The target is a lipoyl-binding domain-containing protein from Enterobacteriaceae, and the sequence used here may represent only one domain of it. The binding site spans several strands and their adjoining loops and is rich in acidic residues.

Target sequence: MAIEINVPDIGADEVEITEIPVKVGDKVEAEQSLITVEGDKASMEVPSPQAGIVKEIKVSVGDKTETGKLIMIFDSADGAAAAAPAQEEKRSRSCCCSSSGRGSERSERA

Starting antibody Fv: VH: EVTLKESGPALVKPTQTLTLTCTFSGFSGSISKMAAGWIRQPPGKALEWLANIFLKDQKEYNPSLKNRLTISKDTSKNQVVLTMTNMDPVDTATYYCAREMAMSFHVWGQGTMVTVSS VL: DIQMTQSPSSLSASVGDRVTITCLASEDIGHSLAWYQQKPGKAPKLLIYAADNLRSGVPSRFSGSGSGTDYTLTISSLQPEDFATYYCQQWRYFPMTFGGGTKVEIK

Backbone model:
Amino acid sequence: MAIEINVPDIGADEVEITEIPVKVGDKVEAEQSLITVEGDKASMEVPSPQAGIVKEIKVSVGDKTETGKLIMIFDSADGAAAAAPAQEEKRSRSCCCSSSGRGSERSERA
Amino acid sequence: EVTLKESGPALVKPTQTLTLTCTFSGFSGSISKMAAGWIRQPPGKALEWLANIFLKDQKEYNPSLKNRLTISKDTSKNQVVLTMTNMDPVDTATYYCAREMAMSFHVWGQGTMVTVSS
Amino acid sequence: DIQMTQSPSSLSASVGDRVTITCLASEDIGHSLAWYQQKPGKAPKLLIYAADNLRSGVPSRFSGSGSGTDYTLTISSLQPEDFATYYCQQWRYFPMTFGGGTKVEIK
């Protein structure tokens, strides 16, 4: 089951990704730091909204990103996921994917 | 799981300098890549933001307490330190430290009560 | 500085009630608002960040809505453990500022 992970509202129009402390295949907990970004306000950590296993990383260090952009795809934490090569990148787009959980609910605001 | 704990004196006399320490634990690694803030709450009153320290040692202070506050990280001890000068009885409050992620305070310490009186 | 006005300052409600708490910002803060719950003698606990993102582990009866200047925290069916004081907090502009709090008491 693929779960899209997007940048939450961070109060800035555009920020630069300065670090990605996770890798494809990592098991991630809710609230774990997924990327570090730097904007005009400050450098900040972006927490995971949920647990999961990193299936894809859609961004790289040095990329610009913004609220709502896709950064990663998880497999649900209840499934075993084989690590796939991390790939990027290009056009990230916020995709509503079905998941057994609720991750999609938040993106639903928009 | 990251946990935070405040430590410092429970009683401070007016005009003295308060130093509070927030110790991060429950993880492996360094707080150099973490952000933190300090928030206080006078008894029975609302929360008041004091200061944040962000990843590259960027610091922000409540301007109503300008010049009285200094926030720093001691990464060798995984501690965030707040210093507040010229304490006054109105500064009596519970002082919390908290881990900041994406501009919200996700993990809080238990708080430490500081009473300022002669 | 952005002033955050919470209303009501207190309310009494029964288990099972729908509770609505509002927070008004003195300027447009977009979605840059968080909601915290605080029980007596305890530290605040983050419930909702970025106006409407429910934190993992927070019961789904909590929801946040609003943007701009008007924000609402809703508890769809109040439970005994929800009697607490609730704070909103804006983080669009420094200094970060909190609302005055809304105390939710048992009727």

The site includes target Glu19, Thr36, Glu38, Ser43 to Glu45 and Pro47 in strands, with Pro8 to Ala12, Ala30, Glu31, Ser33, Lys41, Ala42 and Pro49 in loops. Residues are numbered sequentially along each chain, without an antibody numbering scheme. All structures and effects on binding come from computation, not experiment. Each variant is made from and compared with the working design, initially the starting Fv.

## Variant 1: light-chain S32Y and R92W

Light-chain S32Y with R92W is predicted to be harmful. In the working design, Ser32 lightly contacts target Asp9 and Gly11, and the backbone of Arg92 hydrogen-bonds to target Lys41. The variant has no reliable modelled placement on the target. The aromatic side chains may be hard to accommodate against these loops, but neither mutation can be singled out.

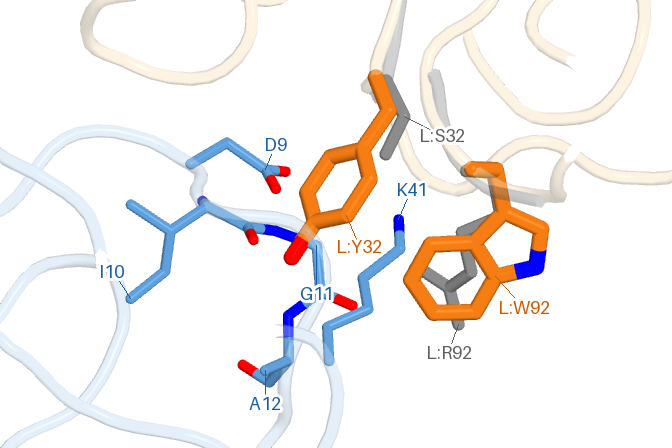
Light-chain S32Y and R92W are overlaid on the earlier pose near target Asp9 to Ala12 and Lys41, with old side chains gray, new ones orange and target residues blue. Dashes in these pictures mark polar contacts in a single prediction; the text follows the consensus of the predictions, so the two can differ.

## Variant 2: light-chain N53S and F94L

Pairing light-chain N53S with F94L is predicted to be harmful. Neither asparagine nor serine at position 53 contacts the target consistently. Phe94 rests against target Lys41, and leucine loses that contact. A broad ring may suit this position better, although the paired change leaves the cause open.

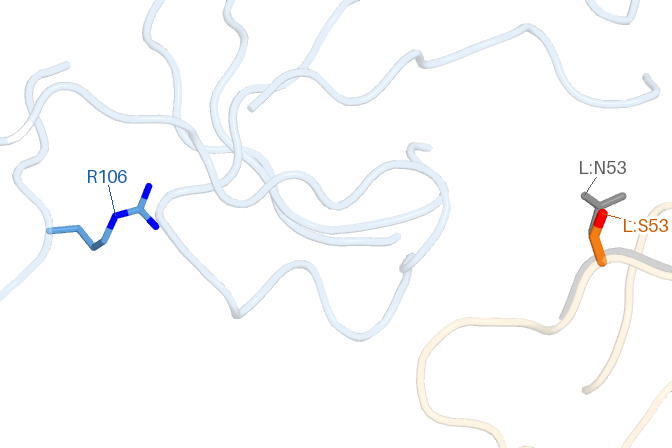
Light-chain N53S is shown with target Arg106.

## Variant 3: light-chain S56T and R92G

Light-chain S56T and R92G together are predicted to be harmless but bring no gain, so they are not kept. Where Ser56 only grazes the target, Thr56 lies against target Ala30 and hydrogen-bonds to the Pro49 backbone. Gly92 loses the backbone hydrogen bond to target Lys41.

The binder shifts, and target Lys41 exchanges its contact with light-chain Phe94 for contacts with light-chain Trp91 and heavy-chain Gln58. The gains and losses plausibly cancel.

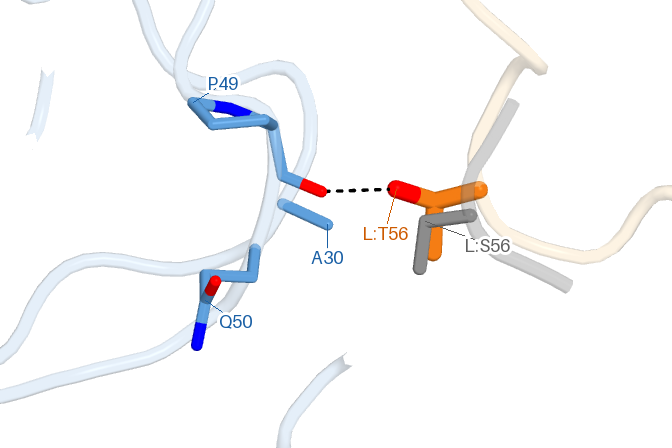
Light-chain S56T is shown with target Ala30, Pro49 and Gln50.

## Variant 4: light-chain F94P

On its own, light-chain F94P is predicted to be harmful. It removes the ring that lies against target Lys41, and no dependable bound arrangement emerges. Proline also restricts the backbone and lacks an amide hydrogen, so the cost may reflect an altered CDR-L3 shape more than the lost contact.

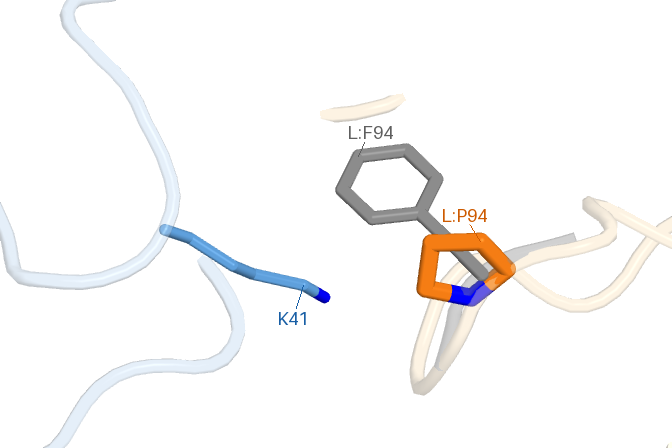
Light-chain F94P is overlaid on the earlier pose beside target Lys41.

## Variant 5: heavy-chain F54Q and R99H

The combination of heavy-chain F54Q and R99H is predicted to be harmful. Gln54 retains the contact that phenylalanine makes with target Ala42. At position 99, the salt bridge to target Glu45 becomes a hydrogen bond, and the binder moves. Histidine is shorter than arginine and usually neutral, so poorer charge pairing is a reasonable explanation, though loss of the phenyl ring may contribute.

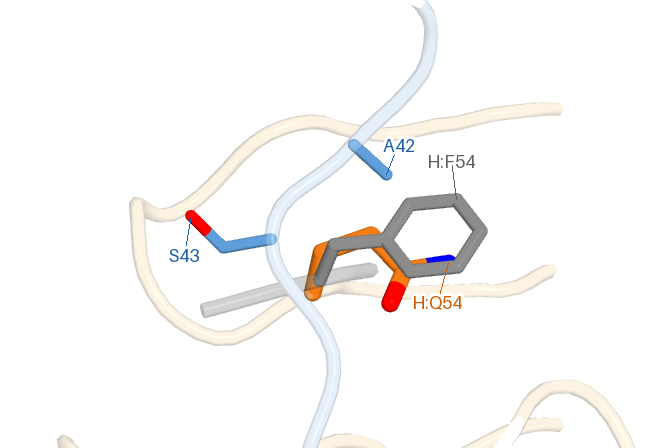
Heavy-chain F54Q is shown with target Ala42 and Ser43.

## Variant 6: heavy-chain K33N and light-chain L54I

Heavy-chain K33N with light-chain L54I is predicted to be harmless, leaving the design about level, and is not adopted. Asn33 replaces the lysine's salt bridge to target Glu19 with a hydrogen bond, which suggests that a neutral polar partner suffices here. Light-chain position 54 has no lasting target contact in either form. Light-chain Phe94 loses its contact with target Lys41, again without an evident net cost.

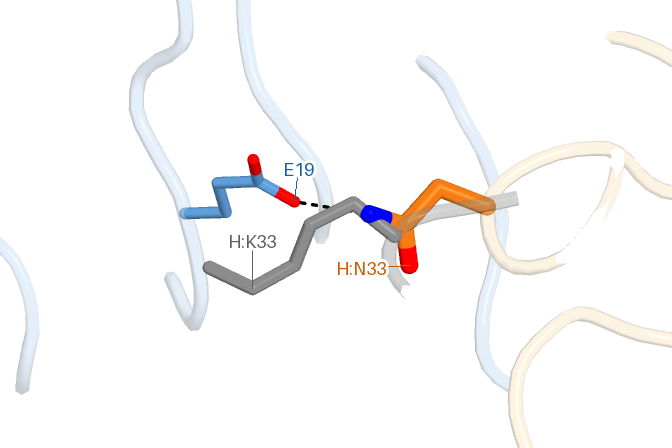
Heavy-chain K33N is shown with target Glu19.

## Variant 7: heavy-chain A35I and light-chain R55Y

Introducing heavy-chain A35I and light-chain R55Y is predicted to be harmful. Ala35 sits just within reach of target Glu45, while Arg55 lies against target Glu31 and forms a salt bridge with it. The variant cannot be placed with confidence. The branched isoleucine may crowd its surroundings, and tyrosine cannot supply the positive charge; either could account for the result.

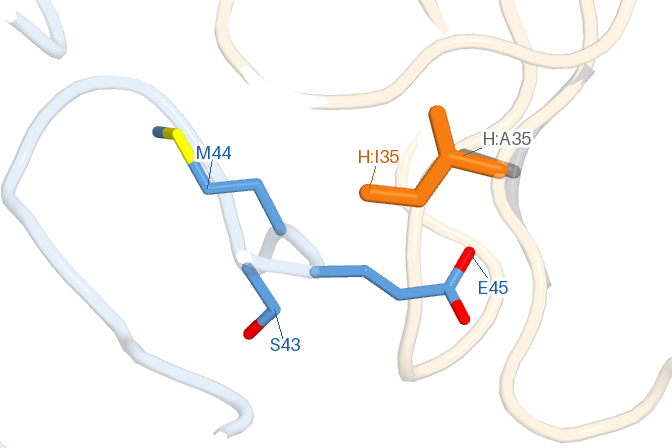
Heavy-chain A35I is overlaid on the earlier pose near target Ser43, Met44 and Glu45.

## Variant 8: heavy-chain Q58E and light-chain W91S

Heavy-chain Q58E with light-chain W91S is predicted to be strongly helpful, and both mutations enter the working design. Glu58 keeps the glutamine's contact with target Ala42 and its hydrogen bond to the Ser43 backbone, and adds a hydrogen bond to the Ser43 side chain. The backbones of heavy-chain Leu55 and Lys56 also gain hydrogen bonds to that serine.

Light-chain Trp91 covers target Asp9 to Gly11 and bonds through its backbone to target Lys41, whereas Ser91 only brushes Gly11. Meanwhile, light-chain Tyr49 comes to rest on target Pro8. The richer network around Ser43 may outweigh both the lost tryptophan contacts and the like charge of target Glu38 close to Glu58. Removing the bulky ring could also help the binder settle, so the credit cannot be divided.

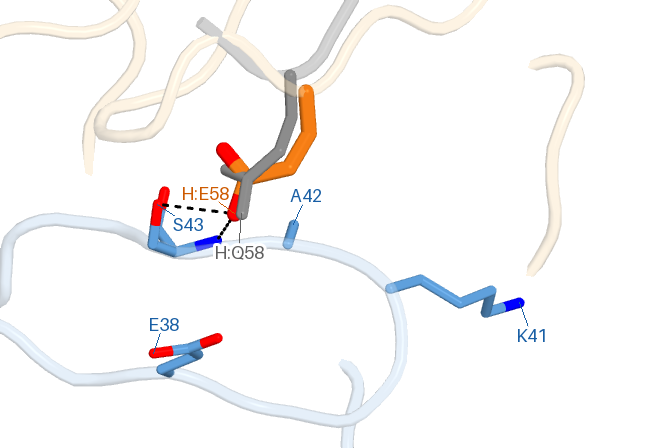
Heavy-chain Q58E is shown with target Glu38, Lys41, Ala42 and Ser43.

## Variant 9: heavy-chain L55R and light-chain R55A

Together, heavy-chain L55R and light-chain R55A are predicted to be very harmful. Heavy-chain Leu55 nestles against target Thr36 and Ser43 to Glu45, with its backbone bonded to Ser43. Light-chain Arg55 pairs with target Glu31. The variant's position on the target is uncertain, perhaps because a close nonpolar fit and a salt bridge are disturbed at once.

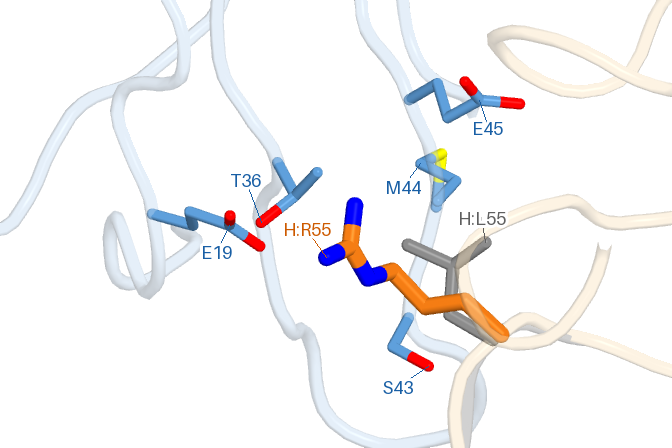
Heavy-chain L55R is overlaid on the earlier pose near target Glu19, Thr36 and Ser43 to Glu45.

## Variant 10: light-chain A50K

The single mutation light-chain A50K is predicted to be strongly harmful. Ala50 sits directly against target Asp9, and with lysine there the model finds no convincing complex. Although lysine complements the aspartate in charge, its long side chain probably does not fit the space occupied by a methyl group.

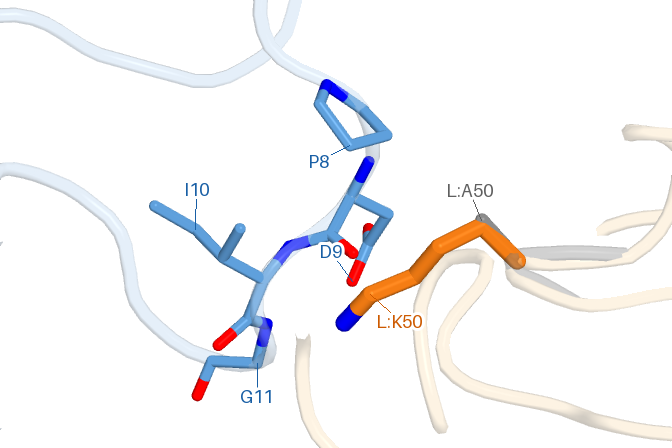
Light-chain A50K is overlaid on the earlier pose beside target Pro8 to Gly11.

## Variant 11: heavy-chain L55R

Heavy-chain L55R alone is predicted to be very harmful. Arginine gains a salt bridge to target Glu19 and a hydrogen bond to Thr36, but gives up the leucine's contacts with target Met44 and Glu45 and its backbone bonds to Ser43. As the binder shifts, heavy-chain Lys56 and Glu58 also lose hydrogen bonds to that serine.

New bonds from light-chain His31 and Ser32 to target Asp9 and Gly11 do not make up the difference. Leucine appears to seat CDR-H2 against the target strand in a way that matters more than an added ion pair.

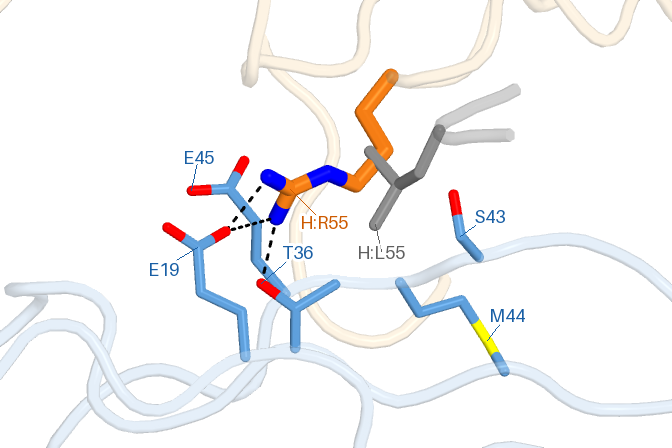
Heavy-chain L55R is shown with target Glu19, Thr36 and Ser43 to Glu45.

## Variant 12: heavy-chain R99I and light-chain S91D

Combining heavy-chain R99I with light-chain S91D is predicted to be severely harmful. Isoleucine cannot reproduce the salt bridge from Arg99 to target Glu45, and aspartate adds a charge where Ser91 skims target Gly11. No trustworthy pose results. Both mutations make the binder more negative against an acidic site, which may explain their joint cost.

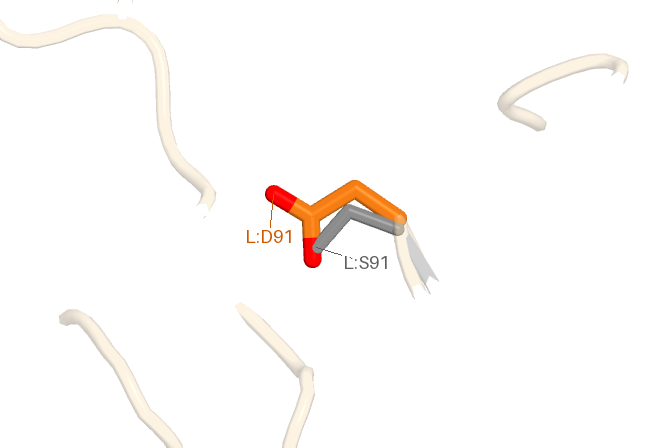
Light-chain S91D is overlaid on the earlier pose, with no target residue near enough to draw.

## Variant 13: heavy-chain L55R and light-chain N53Y

Heavy-chain L55R accompanied by light-chain N53Y is predicted to be harmful. The new arginine again reaches target Glu19 and Thr36 in a shifted pose, without the leucine's hold on Ser43 to Glu45. Tyr53 lies against target Pro8, which asparagine scarcely reaches, and the light-chain His31 backbone bonds to target Asp9. The penalty is smaller than for L55R alone, so the aromatic ring on proline may partly compensate.

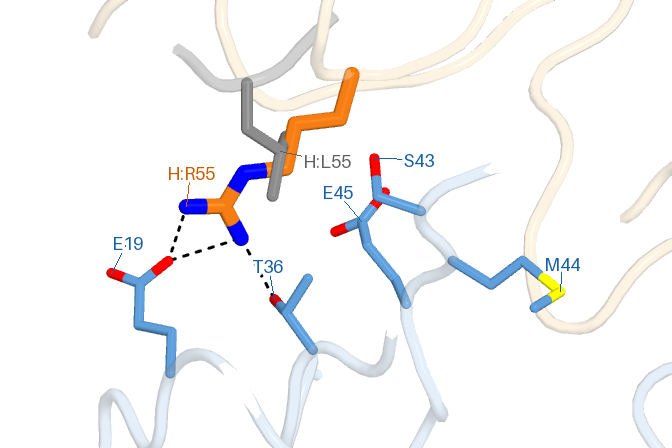
Heavy-chain L55R is shown among target Glu19, Thr36, Ser43, Met44 and Glu45.

## Variant 14: heavy-chain F54H and E58N

Heavy-chain F54H and E58N are jointly predicted to be very harmful. His54 still meets target Ala42, but Asn58 loses the glutamate's hydrogen bonds and makes only glancing contact with target Lys41 to Ser43. The backbone bonds from heavy-chain Leu55 and Lys56 to Ser43 disappear too. Asparagine, shorter than both glutamine and glutamate, may lack the reach to support this network, although an effect of His54 cannot be excluded.

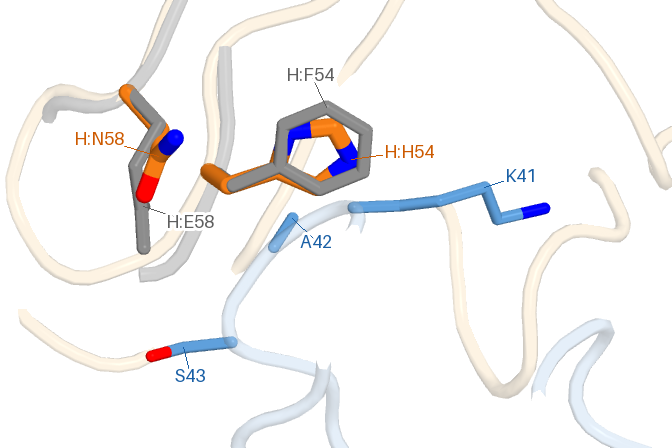
Heavy-chain F54H and E58N are shown near target Lys41 to Ser43, with the earlier binder overlaid on the new pose.

## Variant 15: light-chain H31T

Light-chain H31T is predicted to be helpful and joins the working design. Histidine rests against target Asp9, and threonine preserves that contact while adding a hydrogen bond. A compact side chain bearing a hydroxyl is a good partner for a carboxylate, which probably explains the gain.

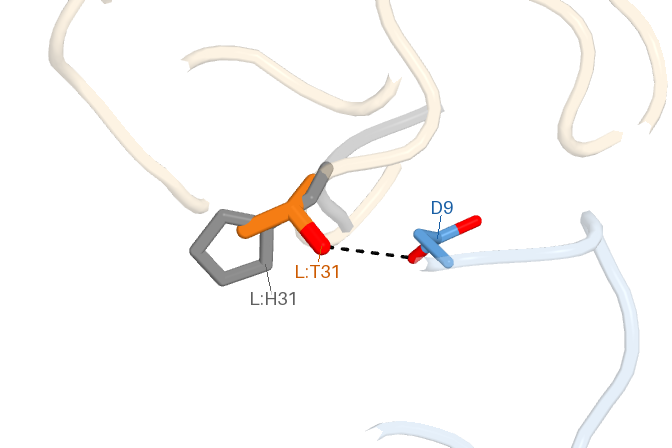
Light-chain H31T is shown with target Asp9.

## Variant 16: heavy-chain A102T and light-chain R55Y

Heavy-chain A102T with light-chain R55Y is predicted to be strongly harmful. Ala102 makes a backbone-to-backbone hydrogen bond with target Glu45; in the displaced pose, Thr102 contacts target Pro47 instead. Tyr55 remains against target Glu31 but cannot form the salt bridge. Threonine's branching may hinder the close approach of the backbones, and the lost charge may add to the cost.

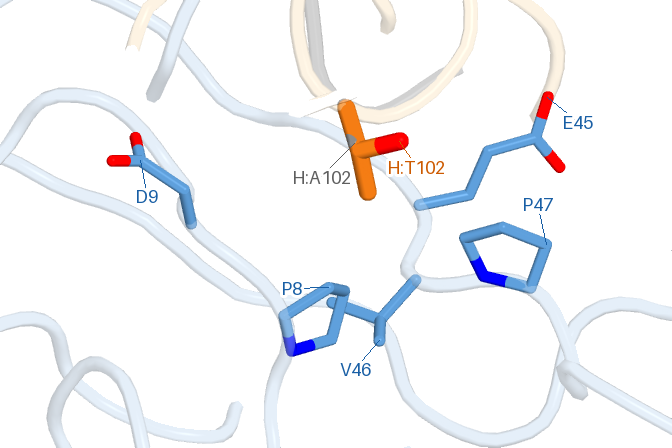
Heavy-chain A102T is shown near target Pro8, Asp9 and Glu45 to Pro47, with the earlier binder overlaid on the new pose.

## Variant 17: heavy-chain E100R and light-chain Y93Q

The pair heavy-chain E100R and light-chain Y93Q is predicted to be helpful, and both are retained. Glu100 only skirts target Met44 and Glu45, and Arg100 has similarly marginal contact with Glu45. Neither Tyr93 nor Gln93 engages the target consistently.

Elsewhere, heavy-chain Glu58 gains contact with target Lys41 and heavy-chain Met103 with target Asp9, while light-chain Thr31 and Ala50 lose their Asp9 contacts, including the threonine's hydrogen bond. These exchanges do not clearly explain the gain, though a more positive charge near the acidic site may contribute.

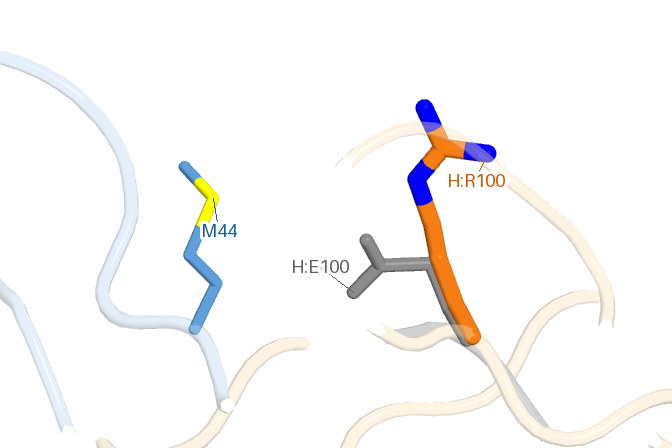
Heavy-chain E100R is shown with target Met44.

## The resulting design

Variant 17 is the best design overall and is predicted to be far better than the start. It carries heavy-chain Q58E and E100R and light-chain H31T, W91S and Y93Q, and its interface is modelled with confidence.

Final sequence: VH: EVTLKESGPALVKPTQTLTLTCTFSGFSGSISKMAAGWIRQPPGKALEWLANIFLKDEKEYNPSLKNRLTISKDTSKNQVVLTMTNMDPVDTATYYCARRMAMSFHVWGQGTMVTVSS VL: DIQMTQSPSSLSASVGDRVTITCLASEDIGTSLAWYQQKPGKAPKLLIYAADNLRSGVPSRFSGSGSGTDYTLTISSLQPEDFATYYCQQSRQFPMTFGGGTKVEIK

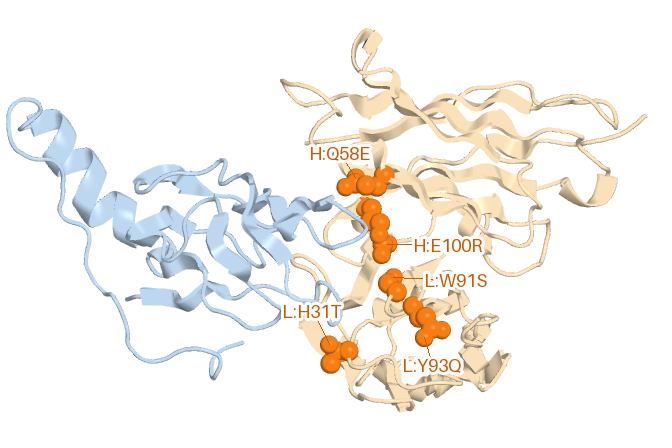
The final complex is shown with the target pale blue, the binder pale orange and side chains that differ from the start as orange spheres.

The predictions favor a binder that holds its heavy-chain loops close to target Ser43 to Glu45. Heavy-chain Leu55 supplies a nonpolar fit and backbone pairing, Glu58 has the reach to hydrogen-bond with target Ser43, and the small Ala102 pairs its backbone with target Glu45. Heavy-chain Phe54, Met101 and Met103 add nonpolar side chains around this core.

The favored design meets the surrounding acids with positive partners: heavy-chain Arg99 for target Glu45, heavy-chain Lys56 for target Glu38 and light-chain Arg55 for target Glu31. Support for the arginines comes from paired mutations, and Lys56 is untested. A neutral polar residue appears adequate at heavy-chain position 33. Near target Asp9 to Gly11, the predictions favor small light-chain residues, namely Thr31, Ser32, Ala50 and Ser91.

The clearest substitutions to avoid are arginine at heavy-chain position 55, lysine at light-chain position 50 and proline at light-chain position 94. Paired mutations also argue against shortening heavy-chain Glu58 or enlarging heavy-chain Ala102. On this acidic target, added positive charge appears favorable only where it has room and leaves the backbone pairing intact.